User: The target is the bacterial flagellar basal-body rod protein FlgC.

Target sequence: MSFQSSLNVSVSGMTAQRQRVNTISENIANASTTRTPQGGPYRRRIVTLAAVSNDRTFEEELRSQQRSLDTATEVKVVGISQDNRAPILRYEPGHPDANEEGYVAMPNVNIMEEMVSLMEASRSYEANTAAFNATKNMAQSALDLGRNV

Starting minibinder: DMDDLNIDERAGVAALKKLLKDPEYKELFKEAVKKYGKLPGPEAARKVFKEFFQSIAKKIPDLEARAKELEKDFSKMPDETLAIMLNILLNQ

Modelled complex:
Amino acid sequence: MSFQSSLNVSVSGMTAQRQRVNTISENIANASTTRTPQGGPYRRRIVTLAAVSNDRTFEEELRSQQRSLDTATEVKVVGISQDNRAPILRYEPGHPDANEEGYVAMPNVNIMEEMVSLMEASRSYEANTAAFNATKNMAQSALDLGRNV
Amino acid sequence: DMDDLNIDERAGVAALKKLLKDPEYKELFKEAVKKYGKLPGPEAARKVFKEFFQSIAKKIPDLEARAKELEKDFSKMPDETLAIMLNILLNQ
């Protein structure tokens, strides 16, 4: 893996995990939002990630018999979608958004699940930051050595 | 204060605030604070959060796996971070 490819993988990972944290934060902030401009309760948002291979590394991989060890893979957000699970119904007949039977449609957000996802995204971001810093430090050391007389 | 926390830690506090609006979780948290919240030193908050998540795992079977995962995640945080988070939750 080249220095440039390692930096690109680390940056793409940091960017993807930051977008996950932002989406999770939005879900948490709207966990009790029973009415949206689109109508009905807030619907949980989901970030979809995919590994994207560098096309130029494909040619290098074909020349190498250790293809899986030489492939640089970036992670990208391919979409943000809504969770299609049904709203949670809560009996609260005095609520302004209660239906004729006294039930309020609540967001399909489970705070415990969001916290688990938040901690995973935070660990992934820290891992990508550590990898980025290590690669940057090696590149800087190489540049420093090359600046001699 | 919230300014002393990074973005992930602030999101975690926000999630805990929302969770503690539920009376069942609020009571479990109050019991953890009663048990460990007045201990001297920087480790008090760590024991409060550990007890809180352990109580969820024990008393709410559907959440056992998630609560144990959160206990592990919080156990990796510095004492000072946990103390800031606890102070924010107690003063709301």

Model: Every structure and binding effect discussed here is a computational prediction, not a measurement.

User: Call the best binder so far the template. Is changing its leucine 70 to methionine expected to enhance or reduce affinity?

Model: It is expected to reduce it greatly. Leu70, in helix 4, rests against target Met112, Met115 and Val116, while the variant has no reliable docked position. This hydrophobic patch may need leucine's compact, branched shape.

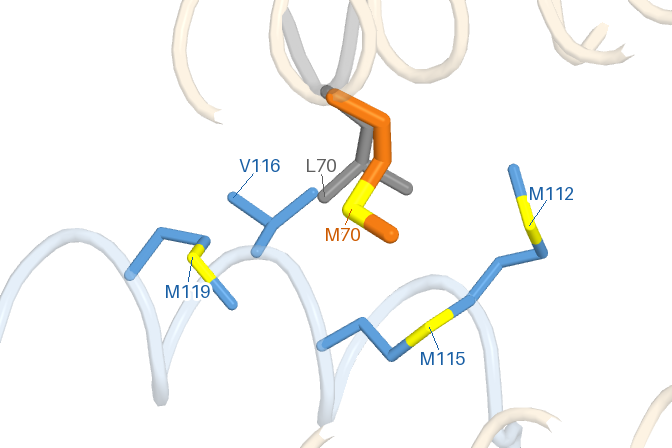
Leucine 70 to methionine, overlaid on the template's pose, with the old side chain gray, the new one orange, and target Met112, Met115, Val116 and Met119 blue. These views use one predicted model apiece and draw its polar contacts as dashes; only those that persist from model to model count as bonds in the text.

User: Does the leucine 19 to phenylalanine variant bind less well than the template?

Model: Yes, it is predicted to bind far less well. Leu19, in helix 1, touches target Ile111 and Met112. With phenylalanine the binder's placement is uncertain, perhaps because the ring is too bulky.

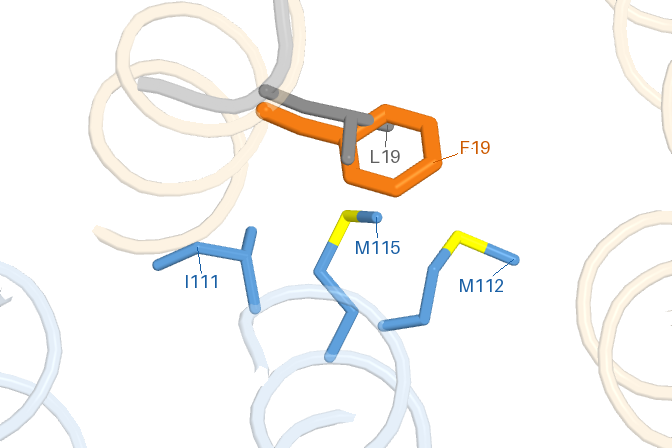
Leucine 19 to phenylalanine, overlaid near target Ile111, Met112 and Met115.

User: Is the binder improved by leucine 16 to tyrosine?

Model: It appears not; predicted binding worsens sharply. Leu16, in helix 1, lies against target Met115. No dependable complex emerges with tyrosine, whose larger, polar-tipped ring probably suits that contact poorly.

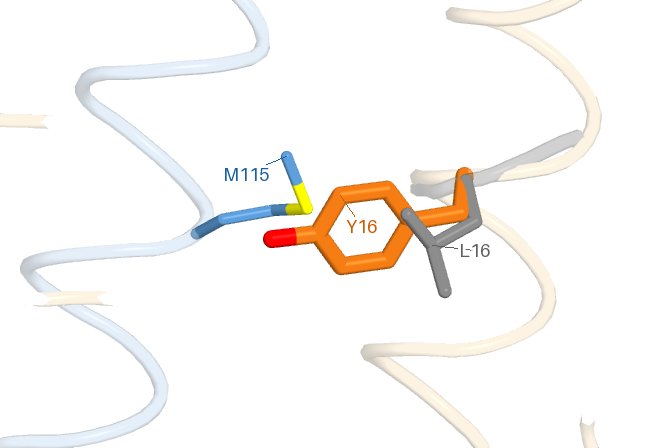
Leucine 16 to tyrosine, overlaid near target Met115.

User: Does binding get worse or better with aspartate 73 to leucine?

Model: Much worse, by prediction. Asp73, in helix 4, touches target Met119 and forms a salt bridge with target Arg123. Leucine cannot pair with that charge, which may explain why the variant finds no clear position.

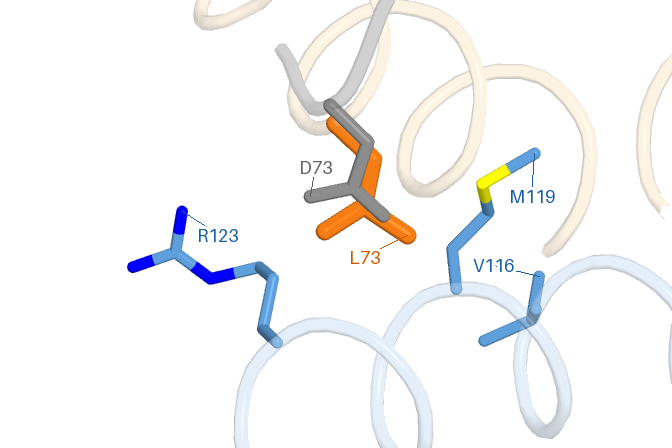
Aspartate 73 to leucine, with target Val116, Met119 and Arg123.

User: Evaluate isoleucine 56 to tryptophan against the template.

Model: It is predicted to underperform the template. Ile56, in helix 3, only grazes target Met112, and the variant's docking is uncertain. So light a contact explains little, though tryptophan may crowd its surroundings.

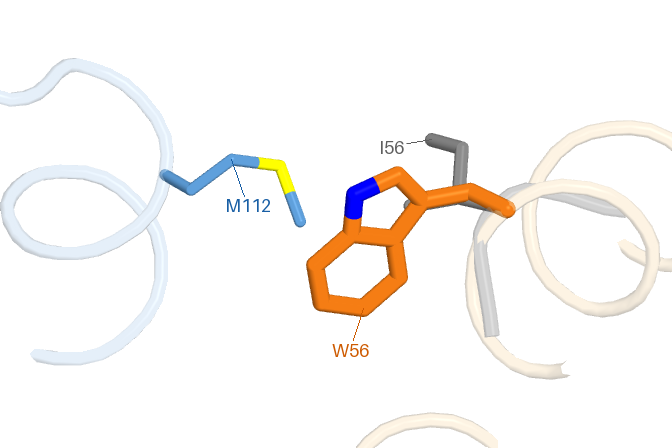
Isoleucine 56 to tryptophan, overlaid near target Met112.

User: Is the lysine 18 to aspartate variant going to bind worse?

Model: Yes, far worse, as modelled. Lys18, in helix 1, lies along target Ile28, Ala29 and Ile111 and hydrogen-bonds to the Ala29 backbone. The variant has no trustworthy placement; a short, charged side chain probably covers those nonpolar residues badly.

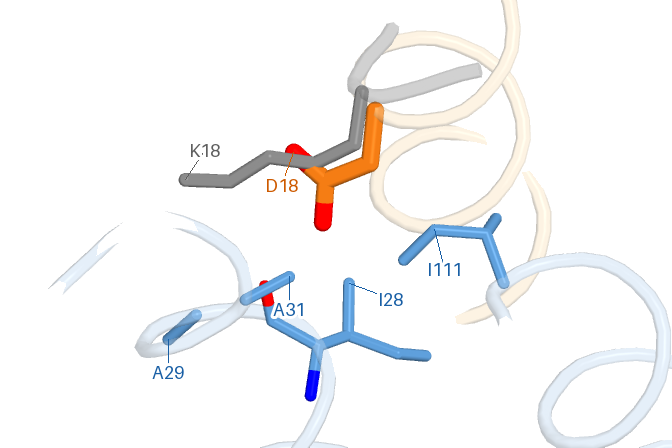
Lysine 18 to aspartate, overlaid near target Ile28, Ala29 and Ile111.

User: Is leucine 19 to glutamate expected to enhance or reduce affinity?

Model: It is expected to reduce it greatly. The change puts a charge where leucine meets target Ile111 and Met112, and no convincing complex results. Together with the phenylalanine trial, this suggests that both shape and hydrophobicity matter here.

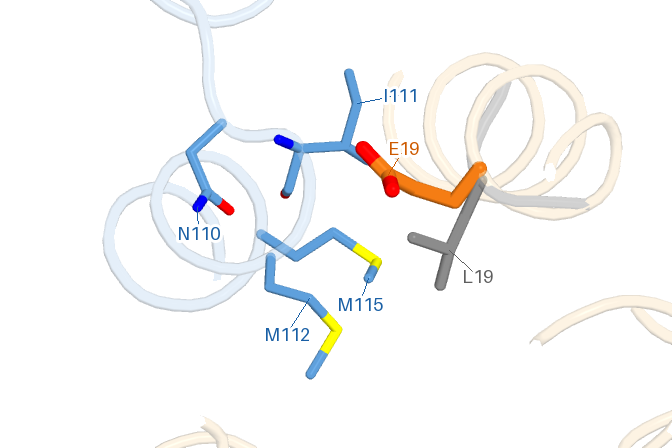
Leucine 19 to glutamate, overlaid near target Asn110, Ile111, Met112 and Met115.

User: Does the alanine 15 to valine variant bind less well than the template?

Model: Yes, predicted binding is much weaker. Ala15, in helix 1, nestles against target Ile28 and Met115. Valine leaves the docking unresolved, suggesting there is comfortable room for little more than a methyl group.

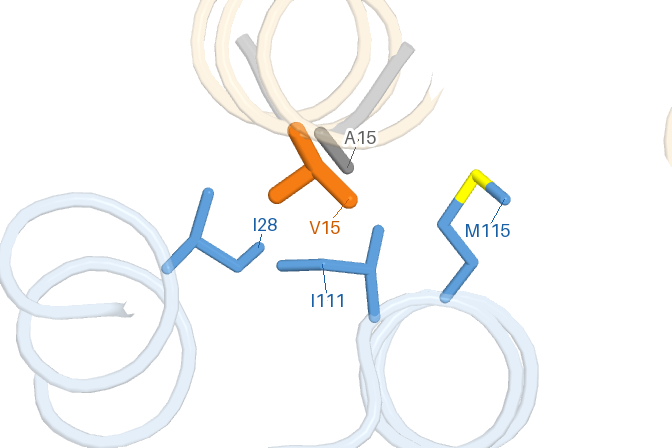
Alanine 15 to valine, overlaid near target Ile28, Ile111 and Met115.

User: Is the binder improved by aspartate 73 to glutamate?

Model: It appears not; predicted binding is about the same, so the template keeps aspartate. Glutamate preserves the contact with target Met119 and the salt bridge to target Arg123, and also leans against that arginine. Given the leucine result, charge seems to matter more than length.

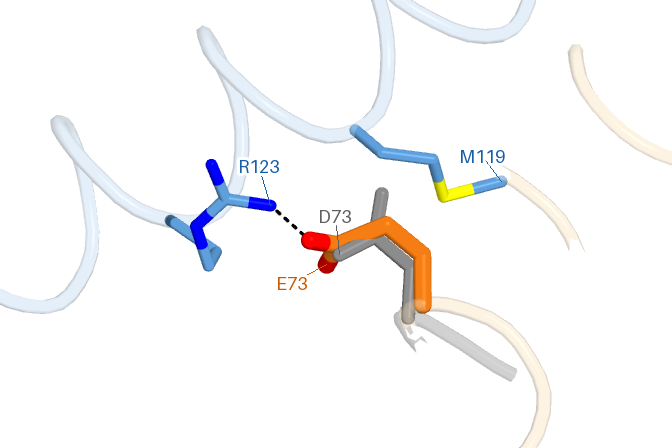
Aspartate 73 to glutamate, with target Met119 and Arg123.

User: Does binding get worse or better with lysine 18 to glycine?

Model: Much worse, by prediction, with no settled placement. Glycine has no side chain to replace lysine's contacts with target Ile28, Ala29 and Ile111, and it may also loosen helix 1.

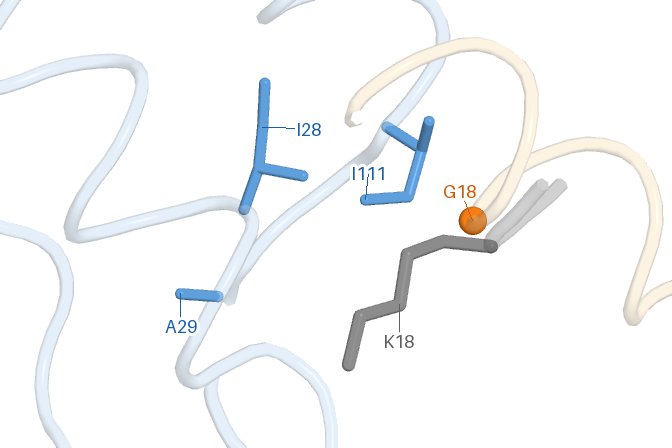
Lysine 18 to glycine, with target Ile28, Ala29 and Ile111.

User: Evaluate leucine 70 to phenylalanine against the template.

Model: It is predicted to underperform. Leucine's fit against target Met112, Met115 and Val116 gives way to an uncertain arrangement. As with methionine, being hydrophobic is apparently not enough.

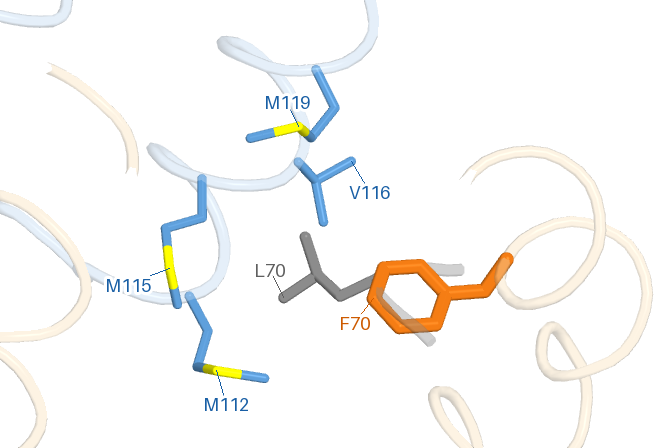
Leucine 70 to phenylalanine, overlaid near target Met112, Met115, Val116 and Met119.

User: Is the alanine 11 to valine variant going to bind worse?

Model: No, it is predicted to bind far better, and it becomes the template. Ala11, in helix 1, touches target Leu118. Valine keeps that contact and also reaches target Ser25, so its extra methyl groups probably fill space that alanine leaves empty.

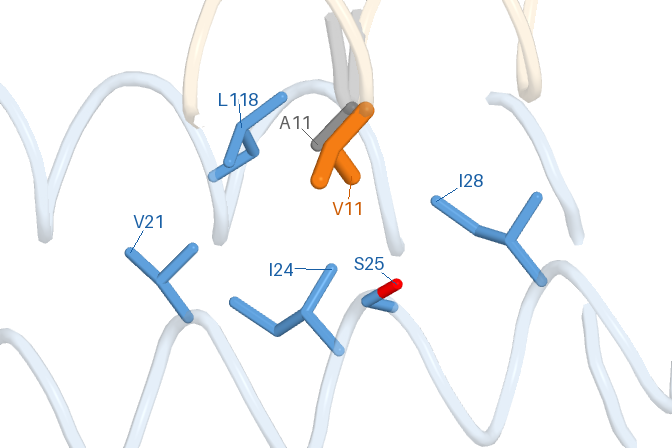
Alanine 11 to valine, with target Val21, Ile24, Ser25, Ile28 and Leu118.

User: Is leucine 63 to glutamine expected to enhance or reduce affinity?

Model: It is expected to enhance it, and Gln63 joins Val11 in the template. This loop position touches target Met112 before and after, but binder Tyr25 and Arg66 now meet that methionine too. Glutamine may let these residues settle around it, making the benefit indirect.

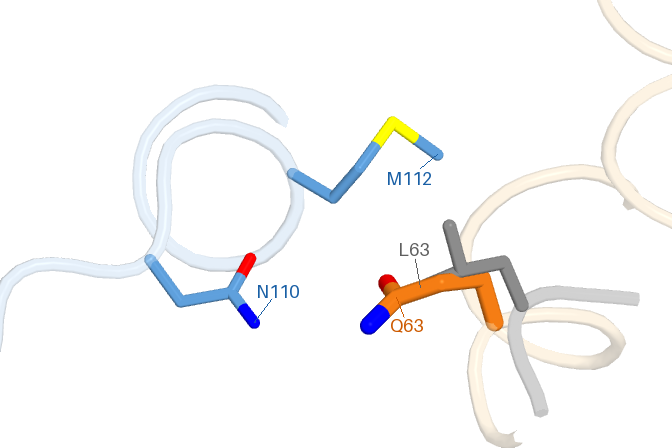
Leucine 63 to glutamine, with target Asn110 and Met112.

User: Does the lysine 17 to isoleucine variant bind less well than the template?

Model: No, about as well, as modelled. Although this position is in helix 1, neither side chain makes lasting contact with the target, which probably explains the indifference. The template keeps lysine.

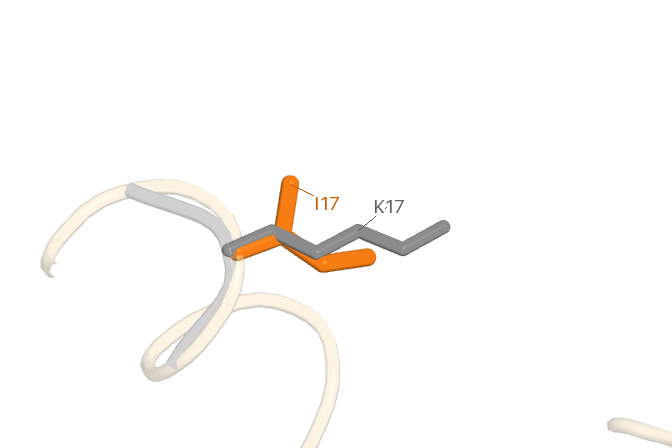
Lysine 17 to isoleucine, with no target residue near enough to draw.

User: Is the binder improved by lysine 18 to glutamine?

Model: It appears not; predicted binding hardly moves, and lysine stays. In this template Lys18 touches target Ile28, Ala29 and Ile111. Glutamine loses Ala29, keeps both isoleucines and hydrogen-bonds to the Ile28 backbone. Set beside aspartate and glycine, this suggests that reach matters more than positive charge.

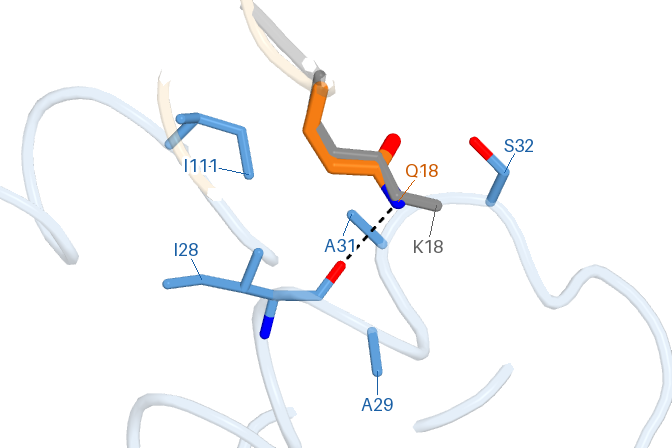
Lysine 18 to glutamine, with target Ile28, Ala29 and Ile111.

User: Does binding get worse or better with alanine 15 to methionine?

Model: Much worse, by prediction. Methionine keeps alanine's contacts with target Ile28 and Met115 and adds Ile24, Glu114 and Leu118. However, binder Val11 loses target Ser25, binder Lys18 loses target Ile111, and binder Arg66 loses a salt bridge to target Glu113. The larger side chain seems to gain its contacts by displacing others.

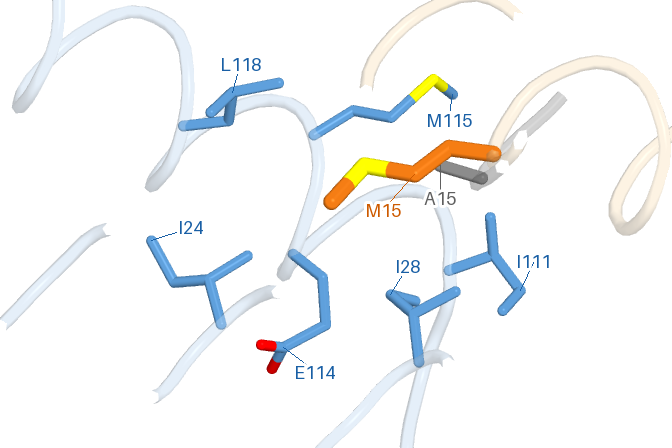
Alanine 15 to methionine, with target Ile24, Ile28, Glu114, Met115 and Leu118.

User: Evaluate leucine 19 to proline against the template.

Model: It is predicted to fall far short, with no reliable bound arrangement. Proline probably distorts helix 1 while giving up leucine's fit against target Ile111 and Met112.

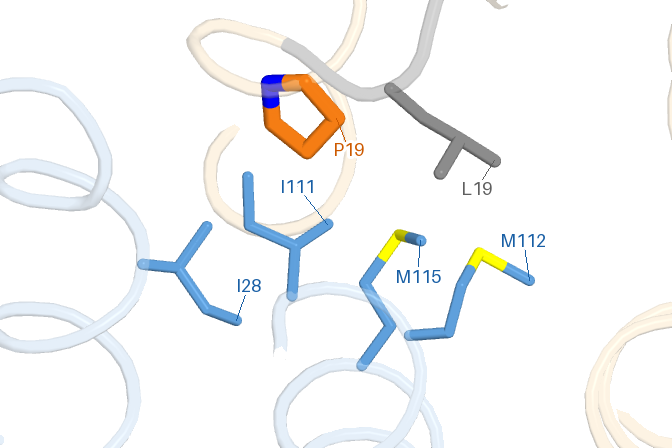
Leucine 19 to proline, with target Ile28, Ile111, Met112 and Met115.

User: Which design is best overall?

Model: The one carrying alanine 11 to valine and leucine 63 to glutamine. Its interface is confidently modelled, and it is predicted to bind far better than the start.

Its sequence: DMDDLNIDERVGVAALKKLLKDPEYKELFKEAVKKYGKLPGPEAARKVFKEFFQSIAKKIPDQEARAKELEKDFSKMPDETLAIMLNILLNQ

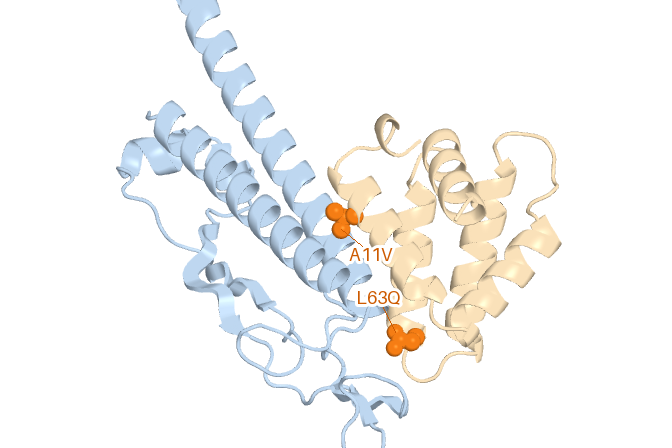
The whole final complex, with the target pale blue, the binder pale orange, and the side chains that differ from the start as orange spheres.

User: What does this target want from a binder?

Model: The predictions favor closely fitted nonpolar side chains against target Ile28, Ile111, Met112, Met115, Val116 and Leu118. On the binder, that means valine at 11, alanine at 15, and leucine at 16, 19 and 70. Binder Phe74 and Met77 cover target Met119, and binder Asp8 hydrogen-bonds to target Ser122, though no trial tests them.

Among the binder's polar residues, the predictions favor lysine or glutamine at 18, glutamine over leucine at 63, and either acid at 73 to pair with target Arg123. They disfavor enlarging Ala15, the aromatic replacements tried at 16, 19, 56 and 70, methionine at 70, glutamate or proline at 19, aspartate or glycine at 18, and trading the charge at 73 for leucine.